A valine on a helix of the target sits with binder side chains gathered around it, some greasy and some polar. The target is a bacterial protein of the nuclear transport factor 2 family, and the binder is a helical miniprotein of 83 residues.

Target sequence: MPETTDTLQGLDPAIRAFFDATNSEDTVAFLAAFAPAAVLNDWGRVFRGLDKIAEWNVAENIGVHSRIAVLGTCPATDGRGGLEVKIKVSGEGYNGGGSFVFTTAEGRITSVLIQG

Starting binder: NEREEIEKEVKELTKEAKELIEEVKKEGGDEDKGKKKKDKQIFRLMRLLSSLIRQVDQGNDEVIIVLLKVLIPKMKKALKEKQ

Computed backbone of the complex, before any changes:
């Protein structure tokens, strides 16, 4: 039997923190998972740096009570060594499936690409 | 040093956040019964600010500063638009 908890336990700690913090509405832990110069790209809308990522989080993620279920992972085909995480989001904002493509360095998230 | 600057800044921002929270409590009294969308936004921002204040001096004050700088202007704007 596949076990969903093993999927989360196998994630890079920073990537796991992204999802755990979102699902527990912990804005401090959410931002702490990112490198200071990290970039979040939401369907082409780009948020560079922690202040912009915090604005996104309040407007479109934790601030609208998003809950994210992780469905699986695979290596990204982005040439950057990224990890594609398949997800389903529910909440007061976006609801539906998609994927987040992460890159990390030194235990922190350096980029997130949100796509469908 | 940089830690002392962080501590000073988080104290100043925390003081400002507490004043905004007290302003909401003084005017609202019982915000649990607020039904309008603007009241829900103000209450949500107050909860987020209160949560940040409780986490000061626990190792993440640099992140708390970023969050307070984002949330304080949003709270001020929401309070003015309630008029």

That valine is Val28. Binder helix 3 lies across it and the target's Leu31, Leu50 and Val58, also touching the acidic Asp51 and Glu55, while helix 2 reaches the target loop carrying Gly63 and His65. All structures here are computed, so every effect on binding is a prediction rather than a measurement.

## Mutant 1: V66I

Against the starting design, V66I is predicted to bind better. On binder helix 3, isoleucine meets the same target residues that valine does: Leu31, Leu50 and Asp51. Its extra carbon probably fills the space beside the leucines more snugly. This mutant becomes the running best.

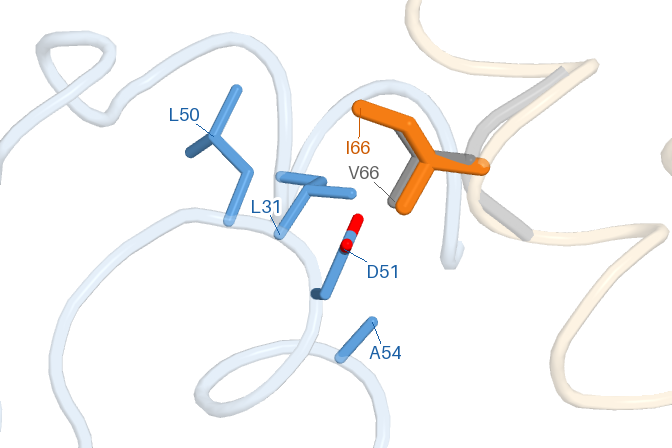
V66I beside target Leu31, Leu50, Asp51 and Ala54, with the old side chain gray, the new one orange and target residues blue. The close-ups each come from a single predicted structure, whose polar contacts are dashed; the discussion ignores those that don't recur across predictions.

## Mutant 2: Q55R and K74F

With Q55R and K74F, predicted affinity falls sharply. Gln55 on binder helix 2 normally rests on target Val28, and Lys74 on helix 3 against target Val58, but the mutant cannot be placed reliably. Either bulkier replacement could be responsible, and neither is kept.

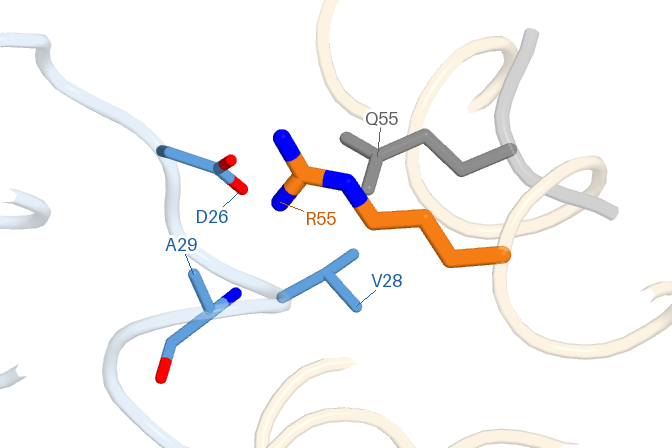
Q55R laid onto the earlier design's pose, near target Asp26, Val28 and Ala29.

## Mutant 3: L48D and V70E

If we introduce L48D and V70E, we can expect much looser binding. Leu48 on binder helix 2 only grazes target Glu25, Thr27 and Ile62, while Val70 on helix 3 leans on target Glu55. The mutant finds no convincing fit. Both edits bring negative charge toward acidic residues, so repulsion may contribute, along with lost hydrophobic surface.

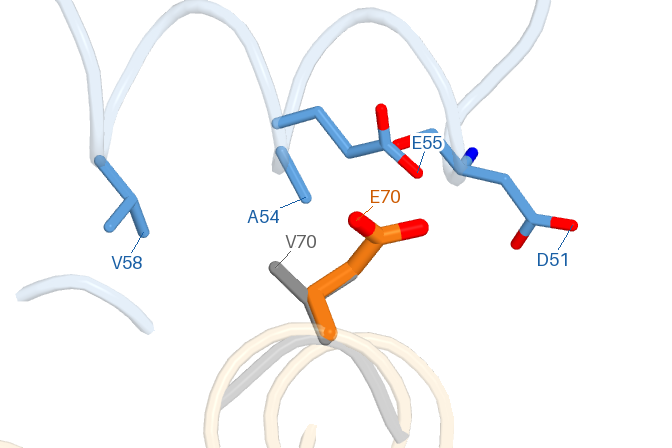
V70E overlaid on the earlier design's pose, with target Asp51, Ala54, Glu55 and Val58.

## Mutant 4: L48A and V63I

Compared with the running best, L48A with V63I is predicted to be worse. Ala48 makes no lasting contact with the target. On helix 3, Ile63 keeps valine's contacts with target Val28 and Leu31 and adds Ala32. Elsewhere, binder Gln55 leaves Val28 and binder Ile66 leaves Leu31, suggesting that the pair shifts how the binder sits. Both edits are dropped.

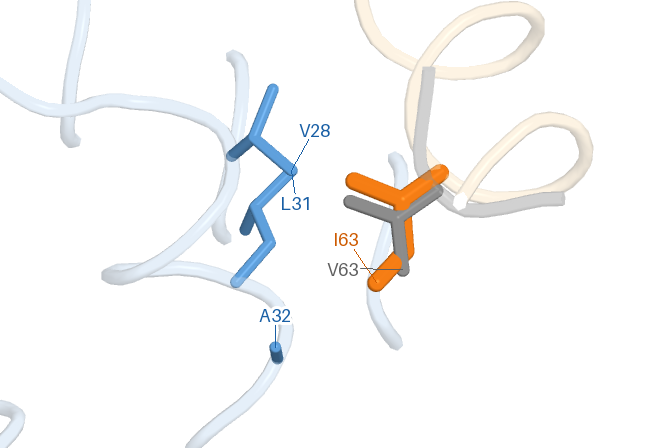
V63I with target Val28, Leu31 and Ala32.

## Mutant 5: N60D

The N60D mutant's computed affinity drops steeply. Asn60 sits in a binder loop against target Val28, and with aspartate there, no dependable complex emerges. The two side chains are nearly the same shape, which points to charge: a carboxylate is costly to pull out of water and press against a hydrophobic residue.

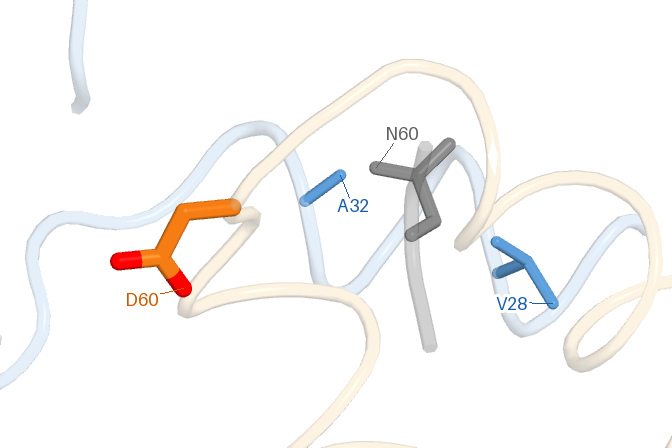
N60D laid onto the earlier design's pose, beside target Val28 and Ala32.

## Mutant 6: I66S and L71K

Introduce I66S and L71K, and modelled binding becomes far looser. In the running best, binder Ile66 covers target Leu31, Leu50 and Asp51, and Leu71 on the same helix meets target Val58. The mutant's placement is uncertain. A small hydroxyl and a charged amine probably make poor substitutes in this oily stripe, though their effects cannot be separated.

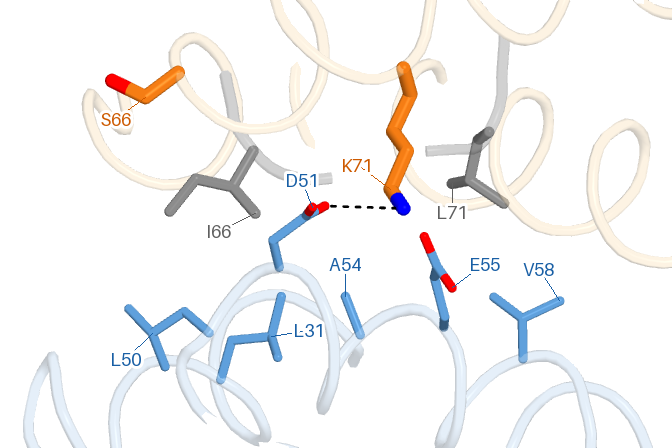
I66S and L71K with target Leu31, Leu50, Asp51, Ala54, Glu55 and Val58.

## Mutant 7: K40W

K40W is predicted to be about equivalent to the running best. Neither lysine nor tryptophan at this helix 2 position holds a contact with the target, so the large ring appears to have nothing to settle against. Lys40 stays.

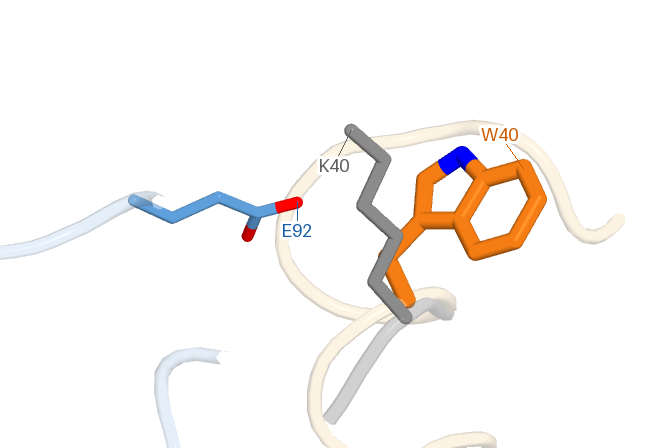
K40W shown with target Glu92.

## Mutant 8: I64F

The I64F mutant's predicted affinity decreases. Ile64 on binder helix 3 just brushes target Val28, whereas phenylalanine presses against it. Binder Val70 also gains a contact with target Val58, but binder Asn60 loses its hold on Val28. The ring may win its place by displacing a useful neighbor, and it is not kept.

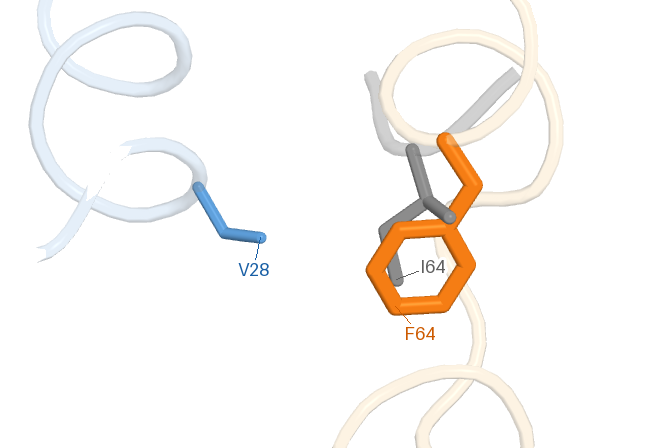
I64F beside target Val28.

## Mutant 9: R44L

If we introduce R44L, the prediction is tighter binding. Arg44 on binder helix 2 lies against target Gly63 and His65, hydrogen bonds to His65 and the Gly63 backbone, and forms a salt bridge with target Glu92. Leucine simply rests on Gly63.

The contacts alone do not explain the gain. Perhaps arginine's bonds fail to repay the cost of immobilizing a long side chain and stripping away its water. R44L joins V66I in the running best.

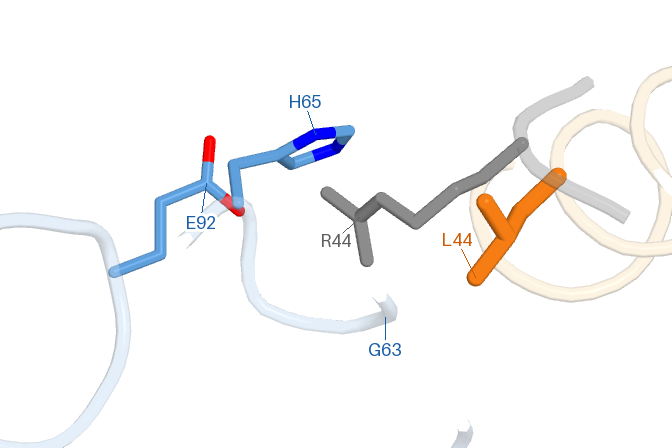
R44L with target Gly63, His65 and Glu92.

## Mutant 10: Q55V

Set against the new running best, Q55V is computed to be worse. Binder Gln55 lies against target Val28, but valine hardly reaches it. Pairing one hydrophobic residue with another helps only if they meet, and the shorter, branched side chain seems a poorer fit for this gap.

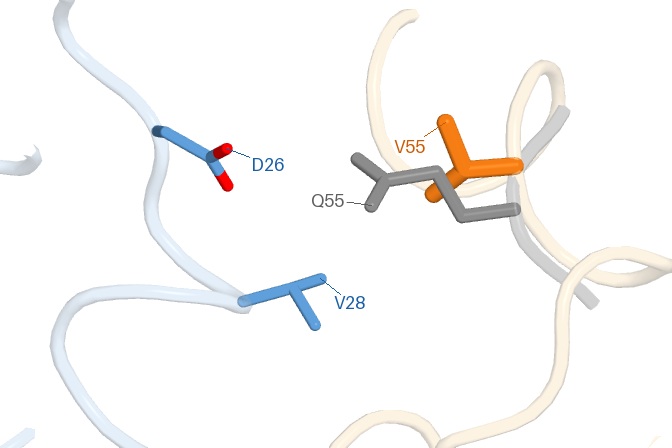
Q55V near target Asp26 and Val28.

## Mutant 11: E31D and R47K

With E31D and R47K, predicted affinity is roughly maintained. Binder position 31 lies in a loop and has no persistent target contact either way. On helix 2, Arg47 forms a salt bridge with target Glu25 that lysine does not preserve, suggesting that the bridge adds little. Neither edit is carried forward.

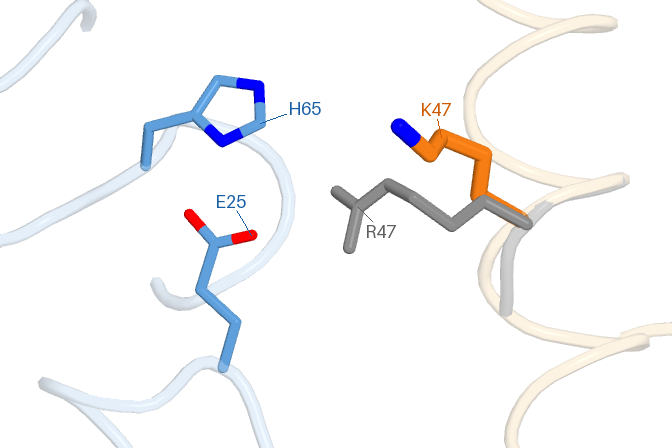
R47K with target Glu25 and His65.

## Mutant 12: V63P and L67Q

Make V63P and L67Q together, and expected binding is far weaker. Binder Val63 and Leu67 share target Val28 and Leu31, with the valine also reaching Ala32 and the leucine Thr27. The mutant has no trustworthy bound arrangement. Proline may distort helix 3, and glutamine puts a polar amide on a hydrophobic patch, so either could do the damage.

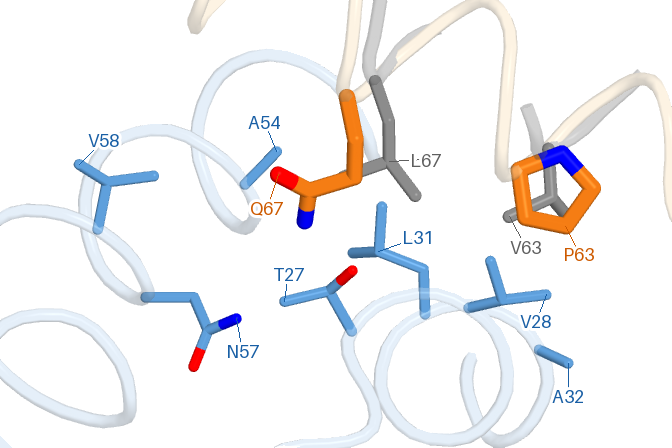
L67Q and V63P among target residues including Thr27, Val28, Leu31 and Ala32.

## Mutant 13: L48F and L67F

L48F with L67F is predicted to be far worse than the running best. Before the edits, binder Leu48 skims target Thr27, while Leu67 nestles against Thr27, Val28 and Leu31. Afterward, the binder has no clear position. Phenylalanine is still hydrophobic, so the likelier trouble is bulk or shape at one or both sites.

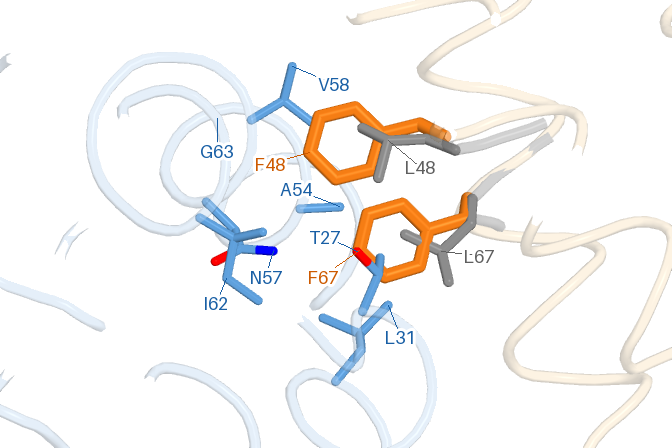
L67F and L48F with target residues including Thr27, Leu31, Val58 and Ile62.

## Mutant 14: Q55M and V70E

The mutant carrying Q55M and V70E shows a large loss of computed affinity. The original side chains touch target Val28 and Glu55, respectively, and their replacements cannot be located with confidence. V70E also appears in mutant 3, which casts suspicion on a glutamate facing Glu55, but neither mutant isolates it.

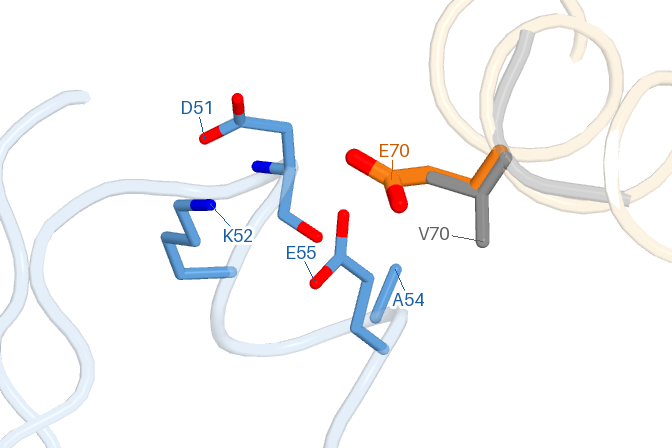
V70E superimposed on the earlier design's pose, near target Asp51, Lys52, Ala54 and Glu55.

## Mutant 15: L67I

If we introduce L67I, we see much looser binding in the prediction. Leucine's fit against target Thr27, Val28 and Leu31 gives way to an uncertain complex. Isoleucine has exactly the same atoms but branches closer to the backbone, so this spot appears to select for shape as well as greasiness.

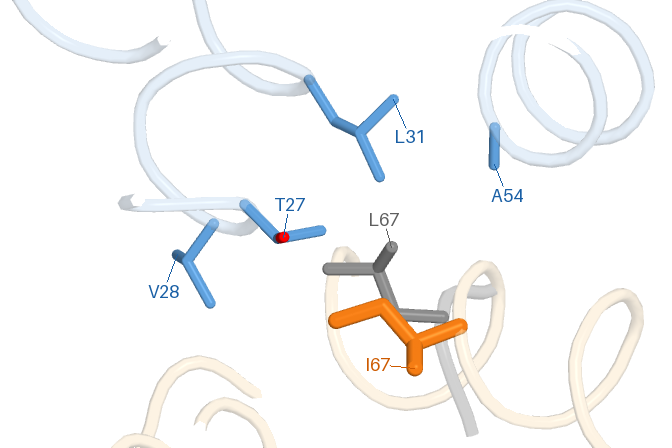
L67I with target Thr27, Val28, Leu31 and Ala54.

## Mutant 16: L67K

Next to the running best, L67K is predicted to be far worse. Lysine replaces the forked hydrocarbon tip that meets target Thr27, Val28 and Leu31 with a long, charged chain, and no reliable docking results. As with the other replacements here, losing leucine's shape may be enough, with buried charge a possible extra cost.

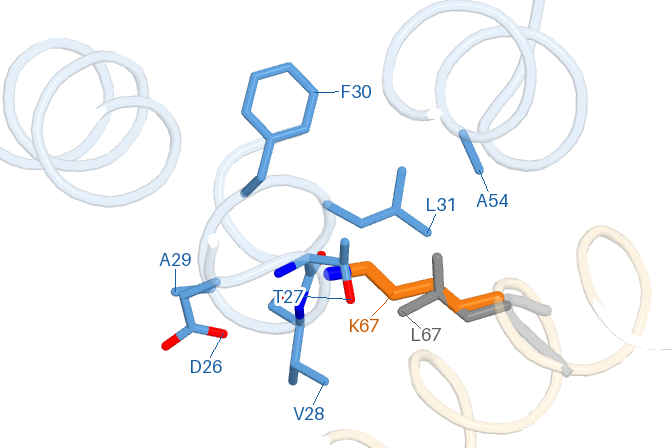
L67K laid onto the earlier design's pose, with target residues including Thr27, Val28, Leu31 and Ala54.

## Mutant 17: V70H

The V70H mutant's modelled affinity decreases greatly. Binder Val70 sits against target Glu55, while the histidine version finds no settled place on the target. Histidine and the glutamate tried earlier are both larger and more polar than valine, suggesting that this position suits a compact, nonpolar residue.

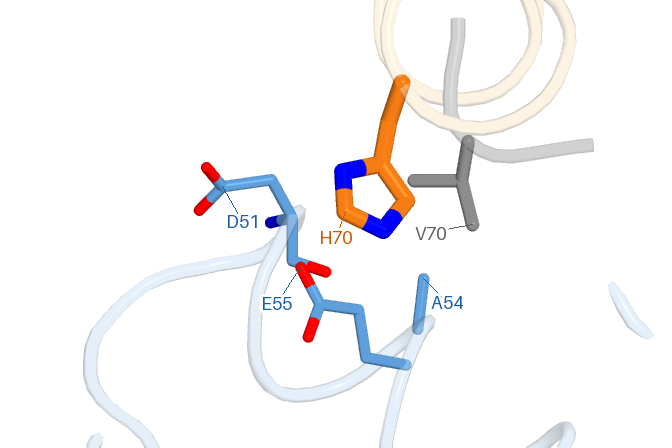
V70H beside target Asp51, Ala54 and Glu55.

## Mutant 18: L44T and V63I

Introduce L44T and V63I, and predicted binding tightens. Binder Thr44 trades leucine's contact with target Gly63 for packing and a hydrogen bond with His65. Ile63 retains target Val28, Leu31 and Ala32, and binder Val70 gains target Ala54.

A short polar side chain may make its bond more cheaply than arginine, and isoleucine may fill its space better. Neither edit can take sole credit, especially as V63I is also part of the unsuccessful mutant 4. Both are carried forward.

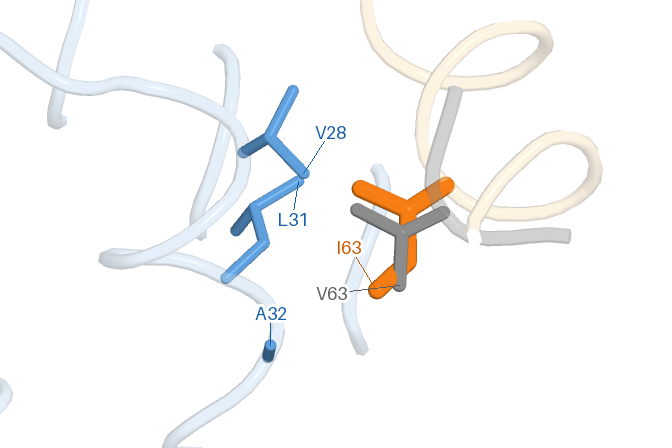
V63I against target Val28, Leu31 and Ala32.

## The final design

The best design overall is mutant 18, which differs from the start by R44T, V63I and V66I. It is predicted to bind far better than the starting binder, and its interface is modelled with confidence.

Final sequence: NEREEIEKEVKELTKEAKELIEEVKKEGGDEDKGKKKKDKQIFTLMRLLSSLIRQVDQGNDEIIIILLKVLIPKMKKALKEKQ

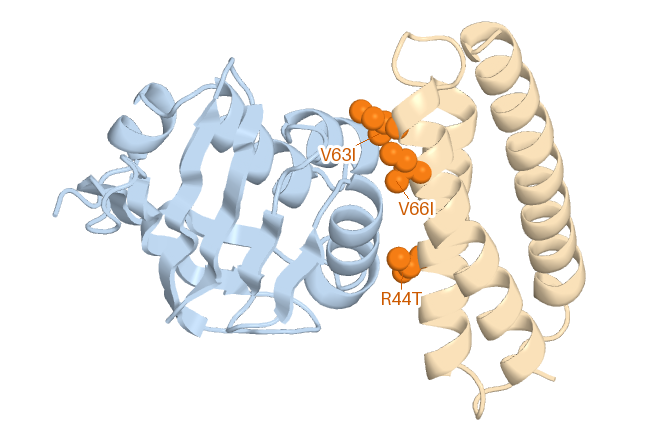
The whole final complex, with the target pale blue, the binder pale orange and the side chains that differ from the start as orange spheres.

## What this target wants

The predictions favor a closely fitted hydrophobic face on binder helix 3. Leu67, against target Thr27, Val28 and Leu31, looks especially demanding, since even isoleucine fails there. Around it, they favor isoleucine at 66 beside target Leu50, valine or isoleucine at 63, and a compact valine at 70 against target Ala54 and Glu55. Binder Leu71 and Lys74 cover target Val58 and seem worth keeping, though each is changed only as part of a pair.

Around target Val28, the preferred binder residues include the neutral amides Gln55 and Asn60. At binder position 44, facing the target's Gly63 and His65, shorter side chains fare better than arginine: leucine on its own, or threonine alongside Ile63. The salt bridges from binder positions 44 and 47 appear dispensable.

The predictions argue against negative charge at binder position 60, larger polar residues at 70, a short branched residue at 55 and an aromatic ring at 64. On this surface they favor small adjustments of fit over added bulk or charge.